# Interface mutations in a minibinder against a hemerythrin-like domain-containing protein

The target was a hemerythrin-like domain-containing protein from Bacteroidota.

Target sequence: MSQTTLSEKRVHMADLHSDHQLWLNTLRFCKDEIGIFDKRMEDIARRNTGREVMAELEHFQNRYIREREVIDELRHDIKQHENHLEKFAMDHPVASDHVLFTDHQGLRDRIHTFEKLYHELKVEFMRWLADRM

Starting binder sequence: MIDELIEAYENQDMRAIHRILDDIADRAVRGELSDETLRRAQSMVEILSDGIALLLRRRRASQ

Modelled complex:
């Protein structure tokens, strides 16, 4: 039973690391994607767009600024958690830290919330582009 | 049609993207799309082209 618990623990730690890499890759993609949307919005602004459409455009620009801030905060917190995980594994090769797993679940919830809200923003934005442009 | 294309992009469903773009092109050649629909499709294709290039770059990096 002790052997099974150690094997299960090693698999669980690898899963946490794998999650961190997946989340960092996802966030990098989202940040690059916002860069594409920002460039598109700048091009629209240069076309001497009417006042009403410009107000709507500025609203989307501000929402994507907020998303960049969320992305940067999440990336920072994931990297800090990855550092803690690596340090813990080095110092305690057979022990488990319940706080590390609890903090990981908190990060997972924040990533899920970000993905949901960012998806909704993108769909709204792309529909707005189709309607106004 | 445009909503379907947005959904396909968000799901990273390359087969659906390809099918929808083919249908748009086919209808355009037959003169079945209004000028407004064509402008909307062009706008979406422009942003999707950059987004698809980004997706392909990400898949290569994760391999």
């Amino acid at each position: 039973m002790s052997q099974t618990t150690l094997s299960e623990k090693r698999v669980h730690m690898a899963d946490l690391h794998s999650d961190h890499q997946l989340w960092l890759n996802t966030l990098r993609f989202c940040k690059d994607e916002i860069g594409i949307f920002d460039k598109r919005m700048e091009d629209i602004a240069r076309r001497n767009t009417g006042r009403e459409v410009m107000a709507e455009l500025e609203h989307f620009q501000n929402r994507y600024i907020r998303e960049r801030e969320v992305i940067d905060e999440l990336r920072h917190d994931i990297k800090q958690h990855e550092n803690h995980l690596e340090k813990f594994a080095m110092d305690h090769p057979v022990a488990s830290d319940h706080v590390l797993f609890t903090d990981h679940q908190g990060l997972r919830d924040r990533i899920h919330t970000f993905e949901k809200l960012y998806h909704e923003l993108k769909v709204e934005f792309m529909r707005w582009l189709a309607d106004r442009m | 049609m445009i909503d379907e294309l947005i959904e396909a992009y968000e799901n990273q469903d390359m087969r659906a993207i390809h099918r929808i773009l083919d249908d748009i092109a086919d209808r355009a050649v037959r003169g079945e799309l209004s000028d407004e629909t064509l402008r909307r499709a062009q706008s979406m294709v422009e942003i999707l082209s950059d987004g698809i290039a980004l997706l392909l770059r990400r898949r290569r990096a994760s391999q």

All structures and effects on binding were computational predictions, not measurements.

## Helix 3 of the binder

The first candidate carried M44K, replacing a binder methionine that lay against target Met126. The mutation was predicted to strongly disfavor binding, and the starting design was kept. No reliable complex emerged, probably because a charged lysine is costly to bury against a nonpolar surface.

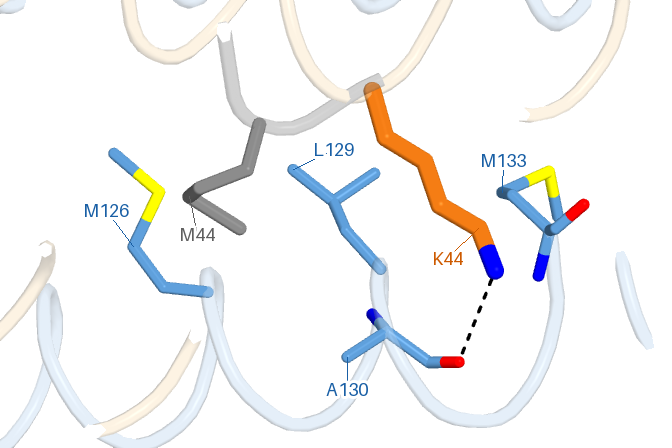
M44K near target Met126, Leu129, Ala130 and Met133, with the old side chain gray, the new one orange and target residues blue. Each close-up shows one of several predicted models, with close polar atoms joined by dashes; the text counts only contacts that most of the models share.

Binder Arg40 rested on target Ala130 and hydrogen-bonded to its backbone. When R40H was introduced, predicted affinity fell sharply. The binder could not be placed with confidence; the short, rigid histidine may have been unable to reproduce those contacts.

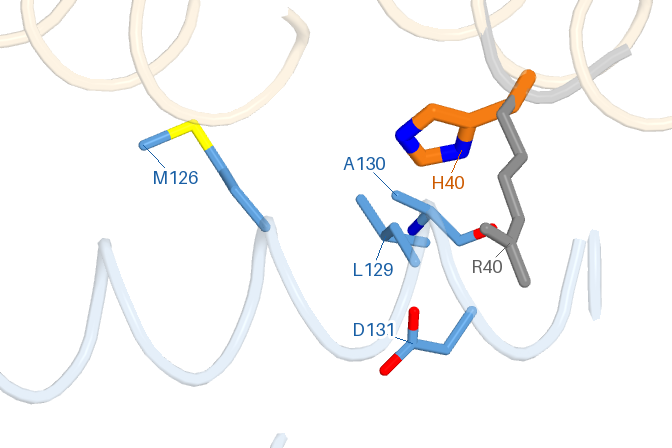
R40H, laid onto the earlier design's pose, near target Met126, Leu129, Ala130 and Asp131.

R40E exchanged the same arginine, beside target Ala130, for an acid. Against the starting design, modelled binding was far weaker, with no dependable binding mode. A glutamate side chain cannot donate a hydrogen bond to a backbone carbonyl, and nearby target Asp131 may have repelled it.

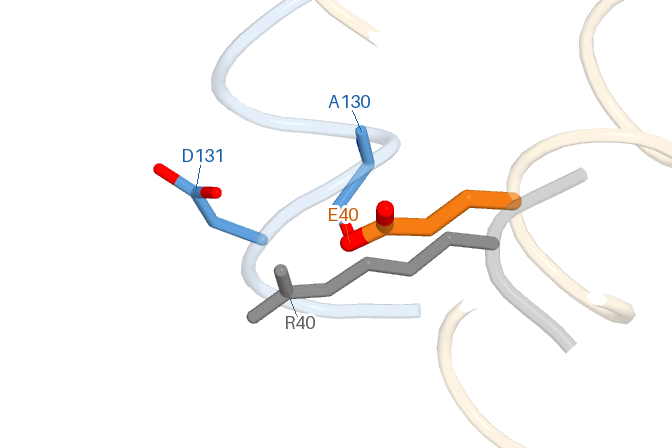
R40E, laid onto the earlier design's pose, beside target Ala130 and Asp131.

E46R reversed the charge of a binder glutamate that formed a salt bridge with target Arg40. It was predicted to disfavor binding, though less severely than the preceding mutations. The new contacts were uncertain, but turning an ion pair into two facing positive charges was a likely cause.

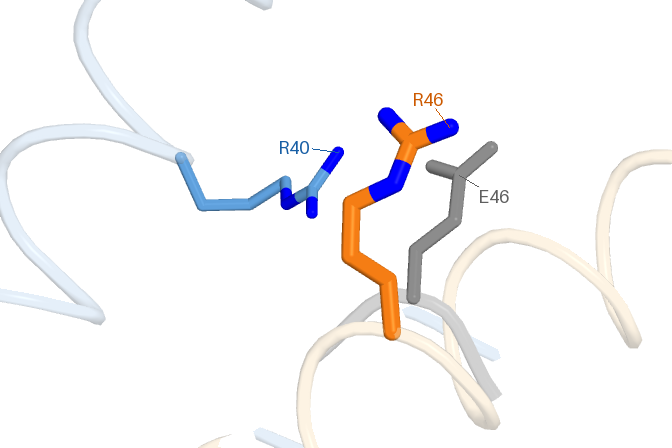
E46R beside target Arg40.

Binder Gly51 only grazed target Ile36. With G51F in the binder, computed affinity dropped steeply, and no credible complex was obtained. Glycine allows helices to approach closely, so there may have been no room for a phenyl ring.

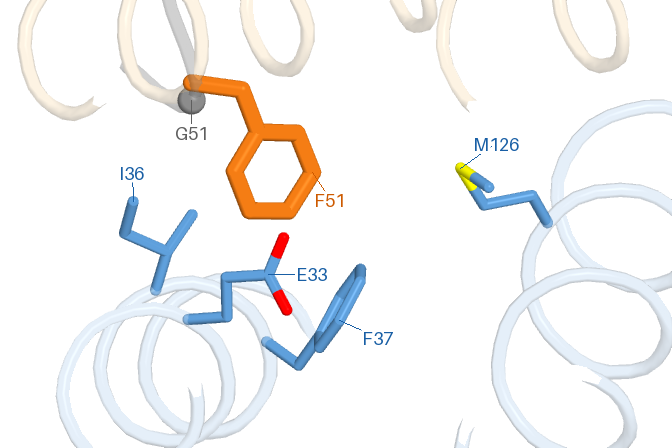
G51F among target Glu33, Ile36, Phe37 and Met126.

L54Y replaced a binder leucine nestled among target Phe29, Asp32, Glu33 and Ile36. Relative to the starting design, predicted binding was much weaker. The binder's position became uncertain, suggesting that the longer, flat tyrosine fitted this hollow poorly.

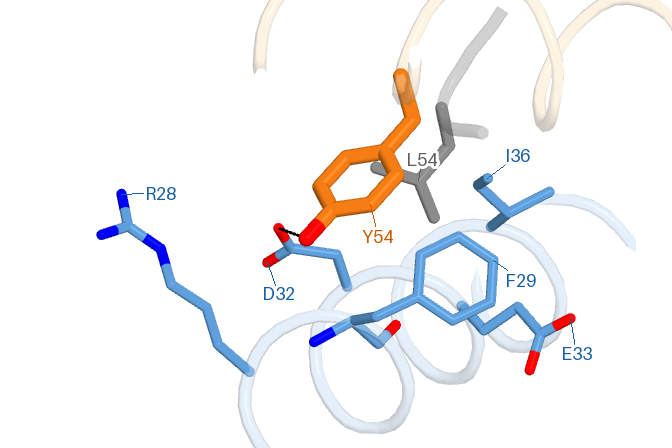
L54Y among target Phe29, Asp32, Glu33 and Ile36.

## Helices 1 and 3 together

The next candidate combined Y9R, L55V and R58N. Binder Tyr9 had hydrogen-bonded to target Glu33 and touched Met126, while binder Leu55 and Arg58 lay against target Phe29. Together, the mutations were predicted to strongly disfavor binding. No trustworthy contacts could be read. Loss of the tyrosine ring or thinner cover over target Phe29 could have contributed, but the effects were not separable.

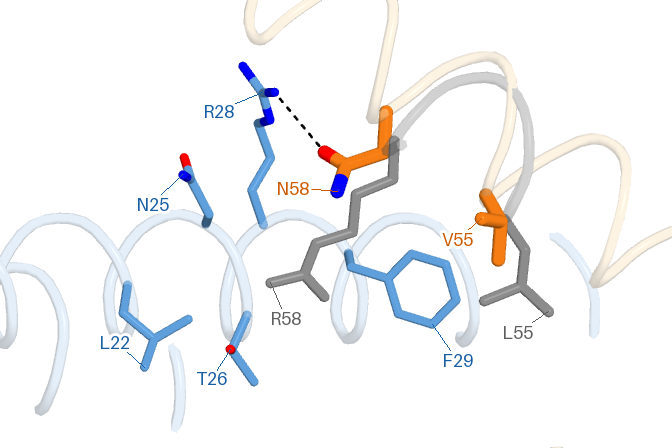
R58N and L55V near target Asn25, Thr26, Arg28 and Phe29.

I2V, D3E and I47K altered binder Ile2, which scarcely reached target Ala130; binder Asp3, which paired with target Arg127; and binder Ile47, which sat against target Phe37 and Arg40. With all three introduced, expected affinity fell greatly, and the complex was poorly defined. Burying a lysine at position 47 was the most plausible cause, although it was not tested alone.

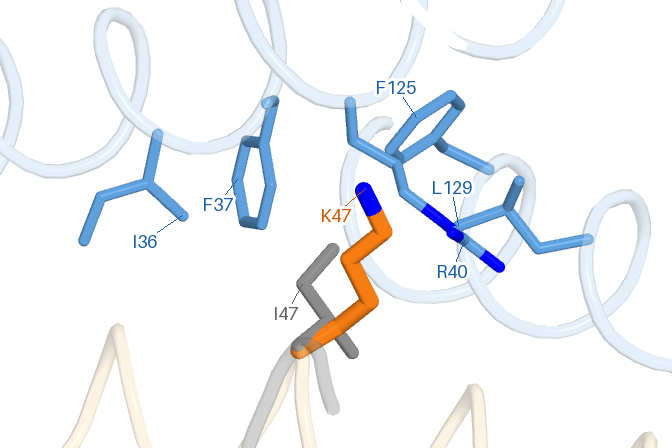
I47K, laid onto the earlier design's pose, among target Phe37, Arg40, Phe125 and Leu129.

## Along the contact face of helix 3

M44L substituted leucine for the binder methionine touching target Met126. Compared with the starting design, predicted binding was far stronger, and this became the best design so far. Leu44 kept the contact, while binder Ser43 gained packing against target Met133 and a hydrogen bond to its backbone. Leucine, nonpolar unlike lysine and less flexible than methionine, may have seated the helix more firmly.

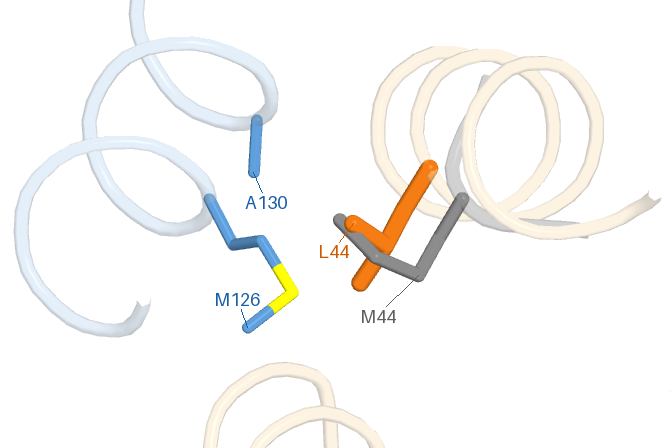
M44L beside target Met126 and Ala130.

R39Y, L54M and R58A were added to the M44L design. Binder Arg39 had skimmed target Met133, binder Leu54 filled the hollow by target Ile36, and binder Arg58 touched target Phe29 and hydrogen-bonded to Thr26. The set was predicted to heavily disfavor binding and was dropped. Tyr39 and Met54 kept their predecessors' neighbors, but Ala58 made no stable contact, and binder Arg40 lost a salt bridge to target Asp131. Either loss could have mattered.

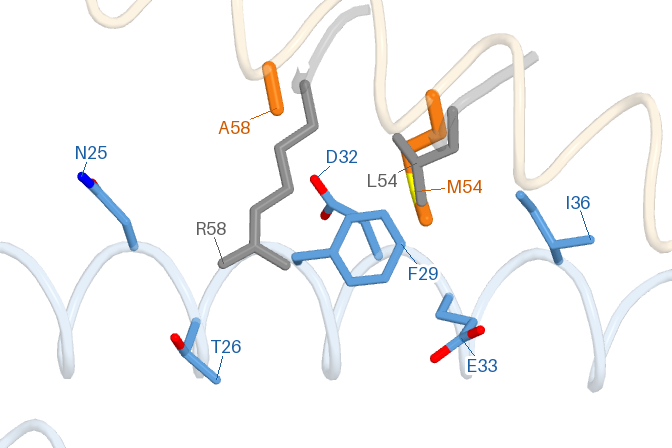
L54M and R58A near target Thr26, Phe29, Asp32, Glu33 and Ile36.

Binder Glu46 still paired with target Arg40. When E46W was introduced, modelled affinity fell sharply. The tryptophan lay against target Ile36 and Arg40, but the binder shifted and its Ser43 lost hold of target Met133. The added nonpolar contact apparently could not repay the lost salt bridge and the displacement.

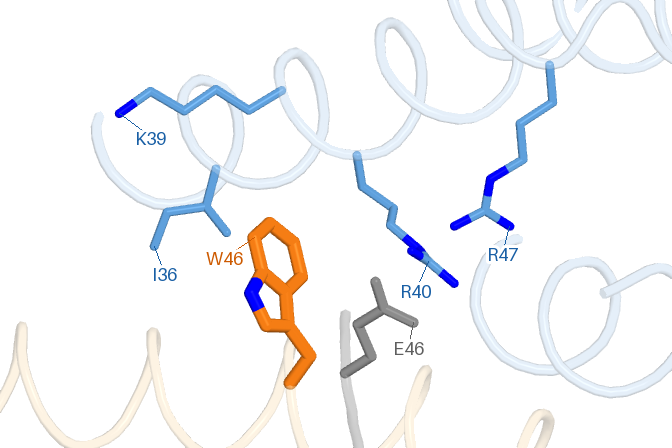
E46W near target Ile36, Lys39, Arg40 and Arg47.

R40E was then made in the M44L background, where binder Arg40 touched target Ala130 and paired with Asp131. Against the best design so far, predicted binding was far weaker. Glu40 retained the packing and formed a salt bridge with target Arg127, yet sat close to target Asp131. Trading attraction to that aspartate for repulsion probably outweighed the new ion pair.

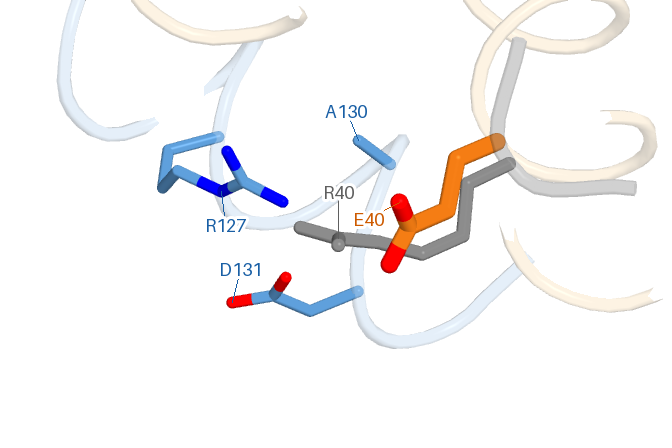
R40E near target Arg127, Ala130 and Asp131.

## Helix 1 and the neighboring helices

D3N, E10Q and D50E changed three binder acids. Asp3 had paired with target Arg127, and Asp50 had touched target Ile36. Binder Glu10 had hydrogen-bonded to target His119 and formed a salt bridge with Lys122, while lying near the like charge of target Glu33. The combination was predicted to disfavor binding and was not kept. Asn3 and Gln10 made hydrogen bonds in place of the salt bridges, and Glu50 remained on target Ile36. Weaker charge pairing may have outweighed any relief from repulsion, although no mutation was isolated.

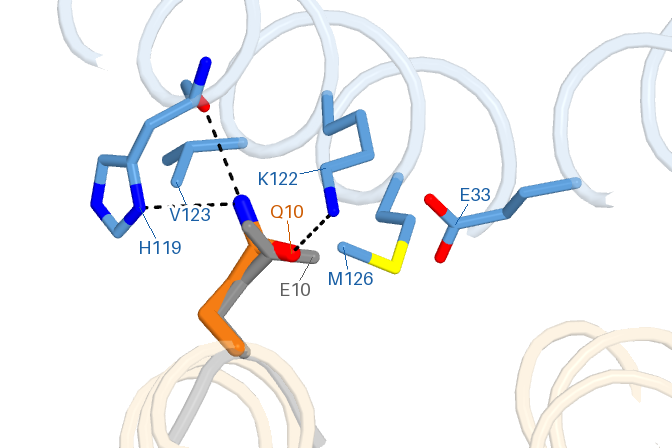
E10Q among target Glu33, His119, Lys122, Val123 and Met126.

Binder Tyr9 spanned target Glu33 and Met126, hydrogen-bonding to the former. With Y9L alone, computed affinity dropped steeply. The binding mode was unresolved, but leucine offers neither the hydroxyl nor the broad ring that seemed to suit this partly polar site.

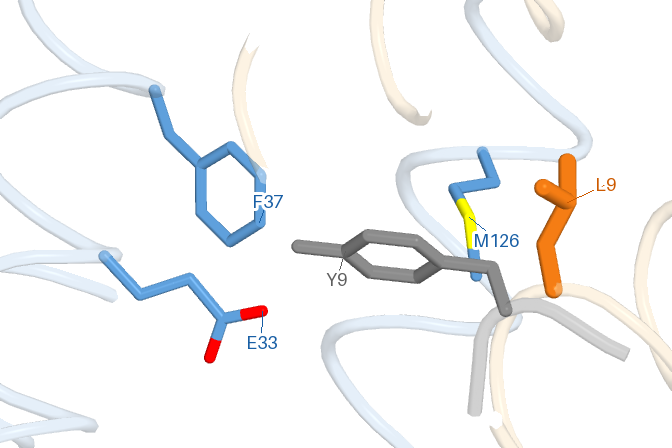
Y9L near target Glu33, Phe37 and Met126.

I17F and D23E changed binder helix 2 residues with no persistent target contact, and the accompanying L44P replaced the leucine on target Met126. Relative to the best design so far, predicted binding was much weaker, with no reliable placement. Proline probably distorted helix 3, although the other mutations might also have disturbed the fold.

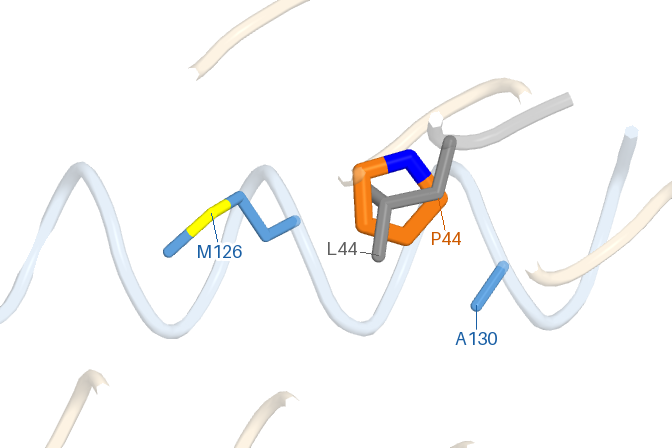
L44P beside target Met126 and Ala130.

## The rim of the interface

R40Q, S43A and L55M came together. Binder Arg40 had paired with target Asp131, binder Ser43 had hydrogen-bonded to the backbone of target Met133, and binder Leu55 had touched target Phe29. The set was predicted to favor binding, and all three were carried forward with M44L. Gln40 stayed on target Ala130 and hydrogen-bonded to Asp131, while Ala43 and Met55 kept the packing at their positions. Binder Leu44 and Glu46 gained packing against target Ala130 and Arg40, respectively. A closer overall fit may have offset the lost polar interactions, but no single mutation could be credited.

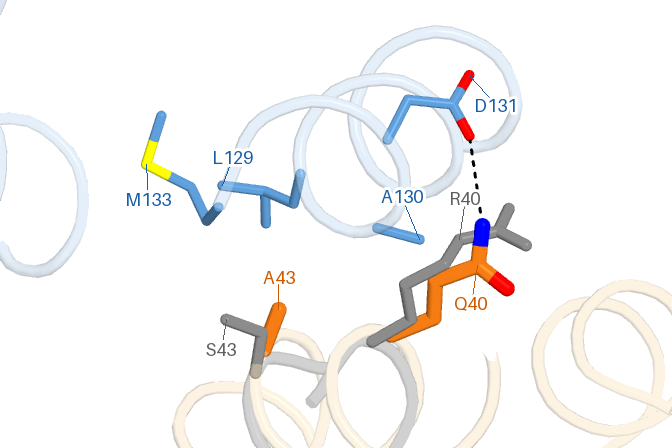
S43A and R40Q near target Leu129, Ala130, Asp131 and Met133.

E10A truncated the binder glutamate that contacted target His119, Lys122 and Met126 and lay near target Glu33. Predicted affinity rose, making this the best design so far. Ala10 touched only target His119. However, binder Glu7 gained contact with target Val123 and a salt bridge to Arg127, and binder Gln12 reached target Phe29, while binder Glu46 lost its packing against target Arg40. Removing both bulk and repulsion may have let helix 1 settle better; the earlier glutamine had removed only the charge.

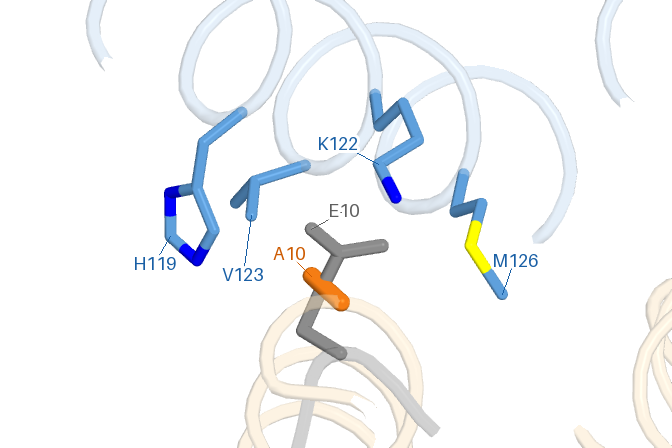
E10A near target His119, Lys122, Val123 and Met126.

## The surfaces around target Met126 and Phe29

R39L, L44Y and R58Y were combined next. Binder Arg39 had hydrogen-bonded to the target backbone at Ala130 and Met133, binder Leu44 lay on target Met126 and Leu129, and binder Arg58 engaged target Thr26 and Phe29. These mutations were predicted to strongly disfavor binding and were discarded. Leu39 made no lasting contact, although Tyr44 hydrogen-bonded to the backbone of target Met126, and Tyr58 to target Asp32. Binder Gln40 and Ile47 lost contact with target Ala130 and Leu129, respectively. Tyr44 may have wedged the surfaces apart, but the lost arginine bonds were also a plausible cause.

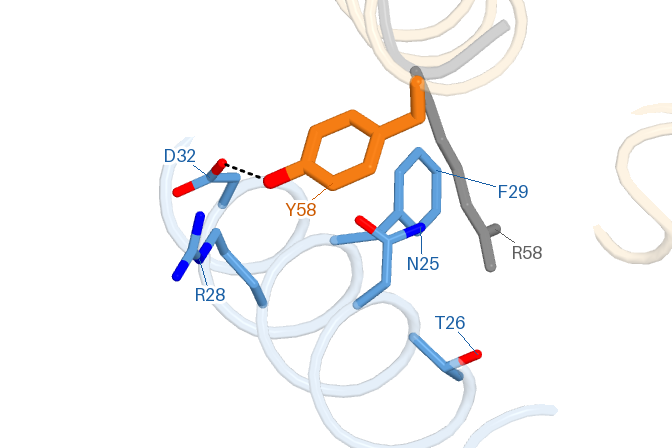
R58Y among target Asn25, Thr26, Arg28, Phe29 and Asp32.

D3A, Y9F and L44I altered the binder aspartate paired with target Arg127, the tyrosine bonded to target Glu33, and the leucine on target Met126 and Leu129. Against the best design so far, modelled binding was far weaker. Ala3 lost contact, and Phe9 and Ile44 touched only target Met126. The backbone of binder Ala10 gained a hydrogen bond to target Lys122, but binder Glu7 lost its contacts, and binder Arg58 approached the like charge of target Arg28. Several losses probably accumulated.

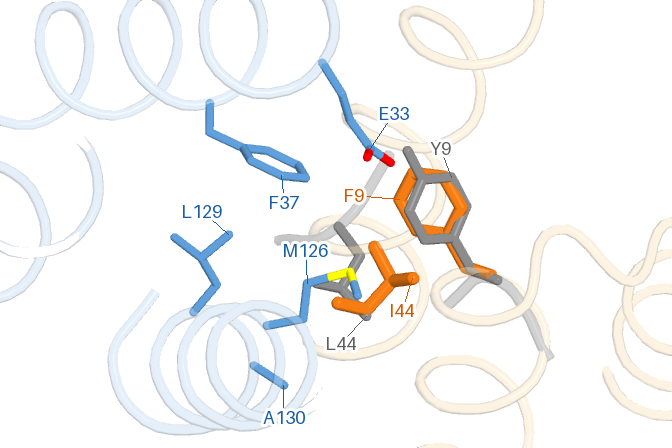
Y9F and L44I near target Glu33, Phe37, Met126 and Leu129.

## The complete interface

The best design overall carried E10A, R40Q, S43A, M44L and L55M. It was predicted to bind far better than the starting design, with a confidently modelled interface.

Final binder sequence: MIDELIEAYANQDMRAIHRILDDIADRAVRGELSDETLRQAQALVEILSDGIALMLRRRRASQ

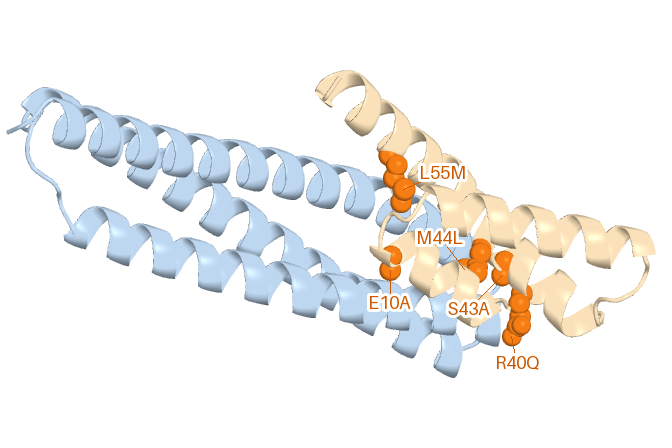
The final complex, with the target pale blue, the binder pale orange and side chains that differ from the start as orange spheres.

The predictions favored a binder with a nonpolar center of moderately sized side chains: Leu44 on target Met126 and Leu129, Ile47 against target Phe37 and Phe125, and Leu54 between target Phe29 and Ile36. On helix 1, Ile6 covered target Val123 and Met126, and Tyr9 combined ring packing with a hydrogen bond to target Glu33. Small residues were preferred at binder positions 10 and 51, and alanine was accommodated at 43.

Around that center, the favored design offered Asp3 and Glu7 to target Arg127, Arg39 to the target's C-terminal backbone, and Arg58 to target Thr26 and Phe29. Binder position 40 suited a flexible hydrogen-bond donor, arginine or glutamine. Glutamate outperformed arginine and tryptophan at binder position 46, although in the final model it lacked its salt bridge and lay near target Asp43.

The predictions argued against lysine at binder position 44, glutamate or histidine at 40, leucine at 9, and aromatic bulk at 46, 51 or 54. Lysine at 47 and proline, tyrosine or isoleucine at 44 also appeared unfavorable, though each was seen only alongside other mutations.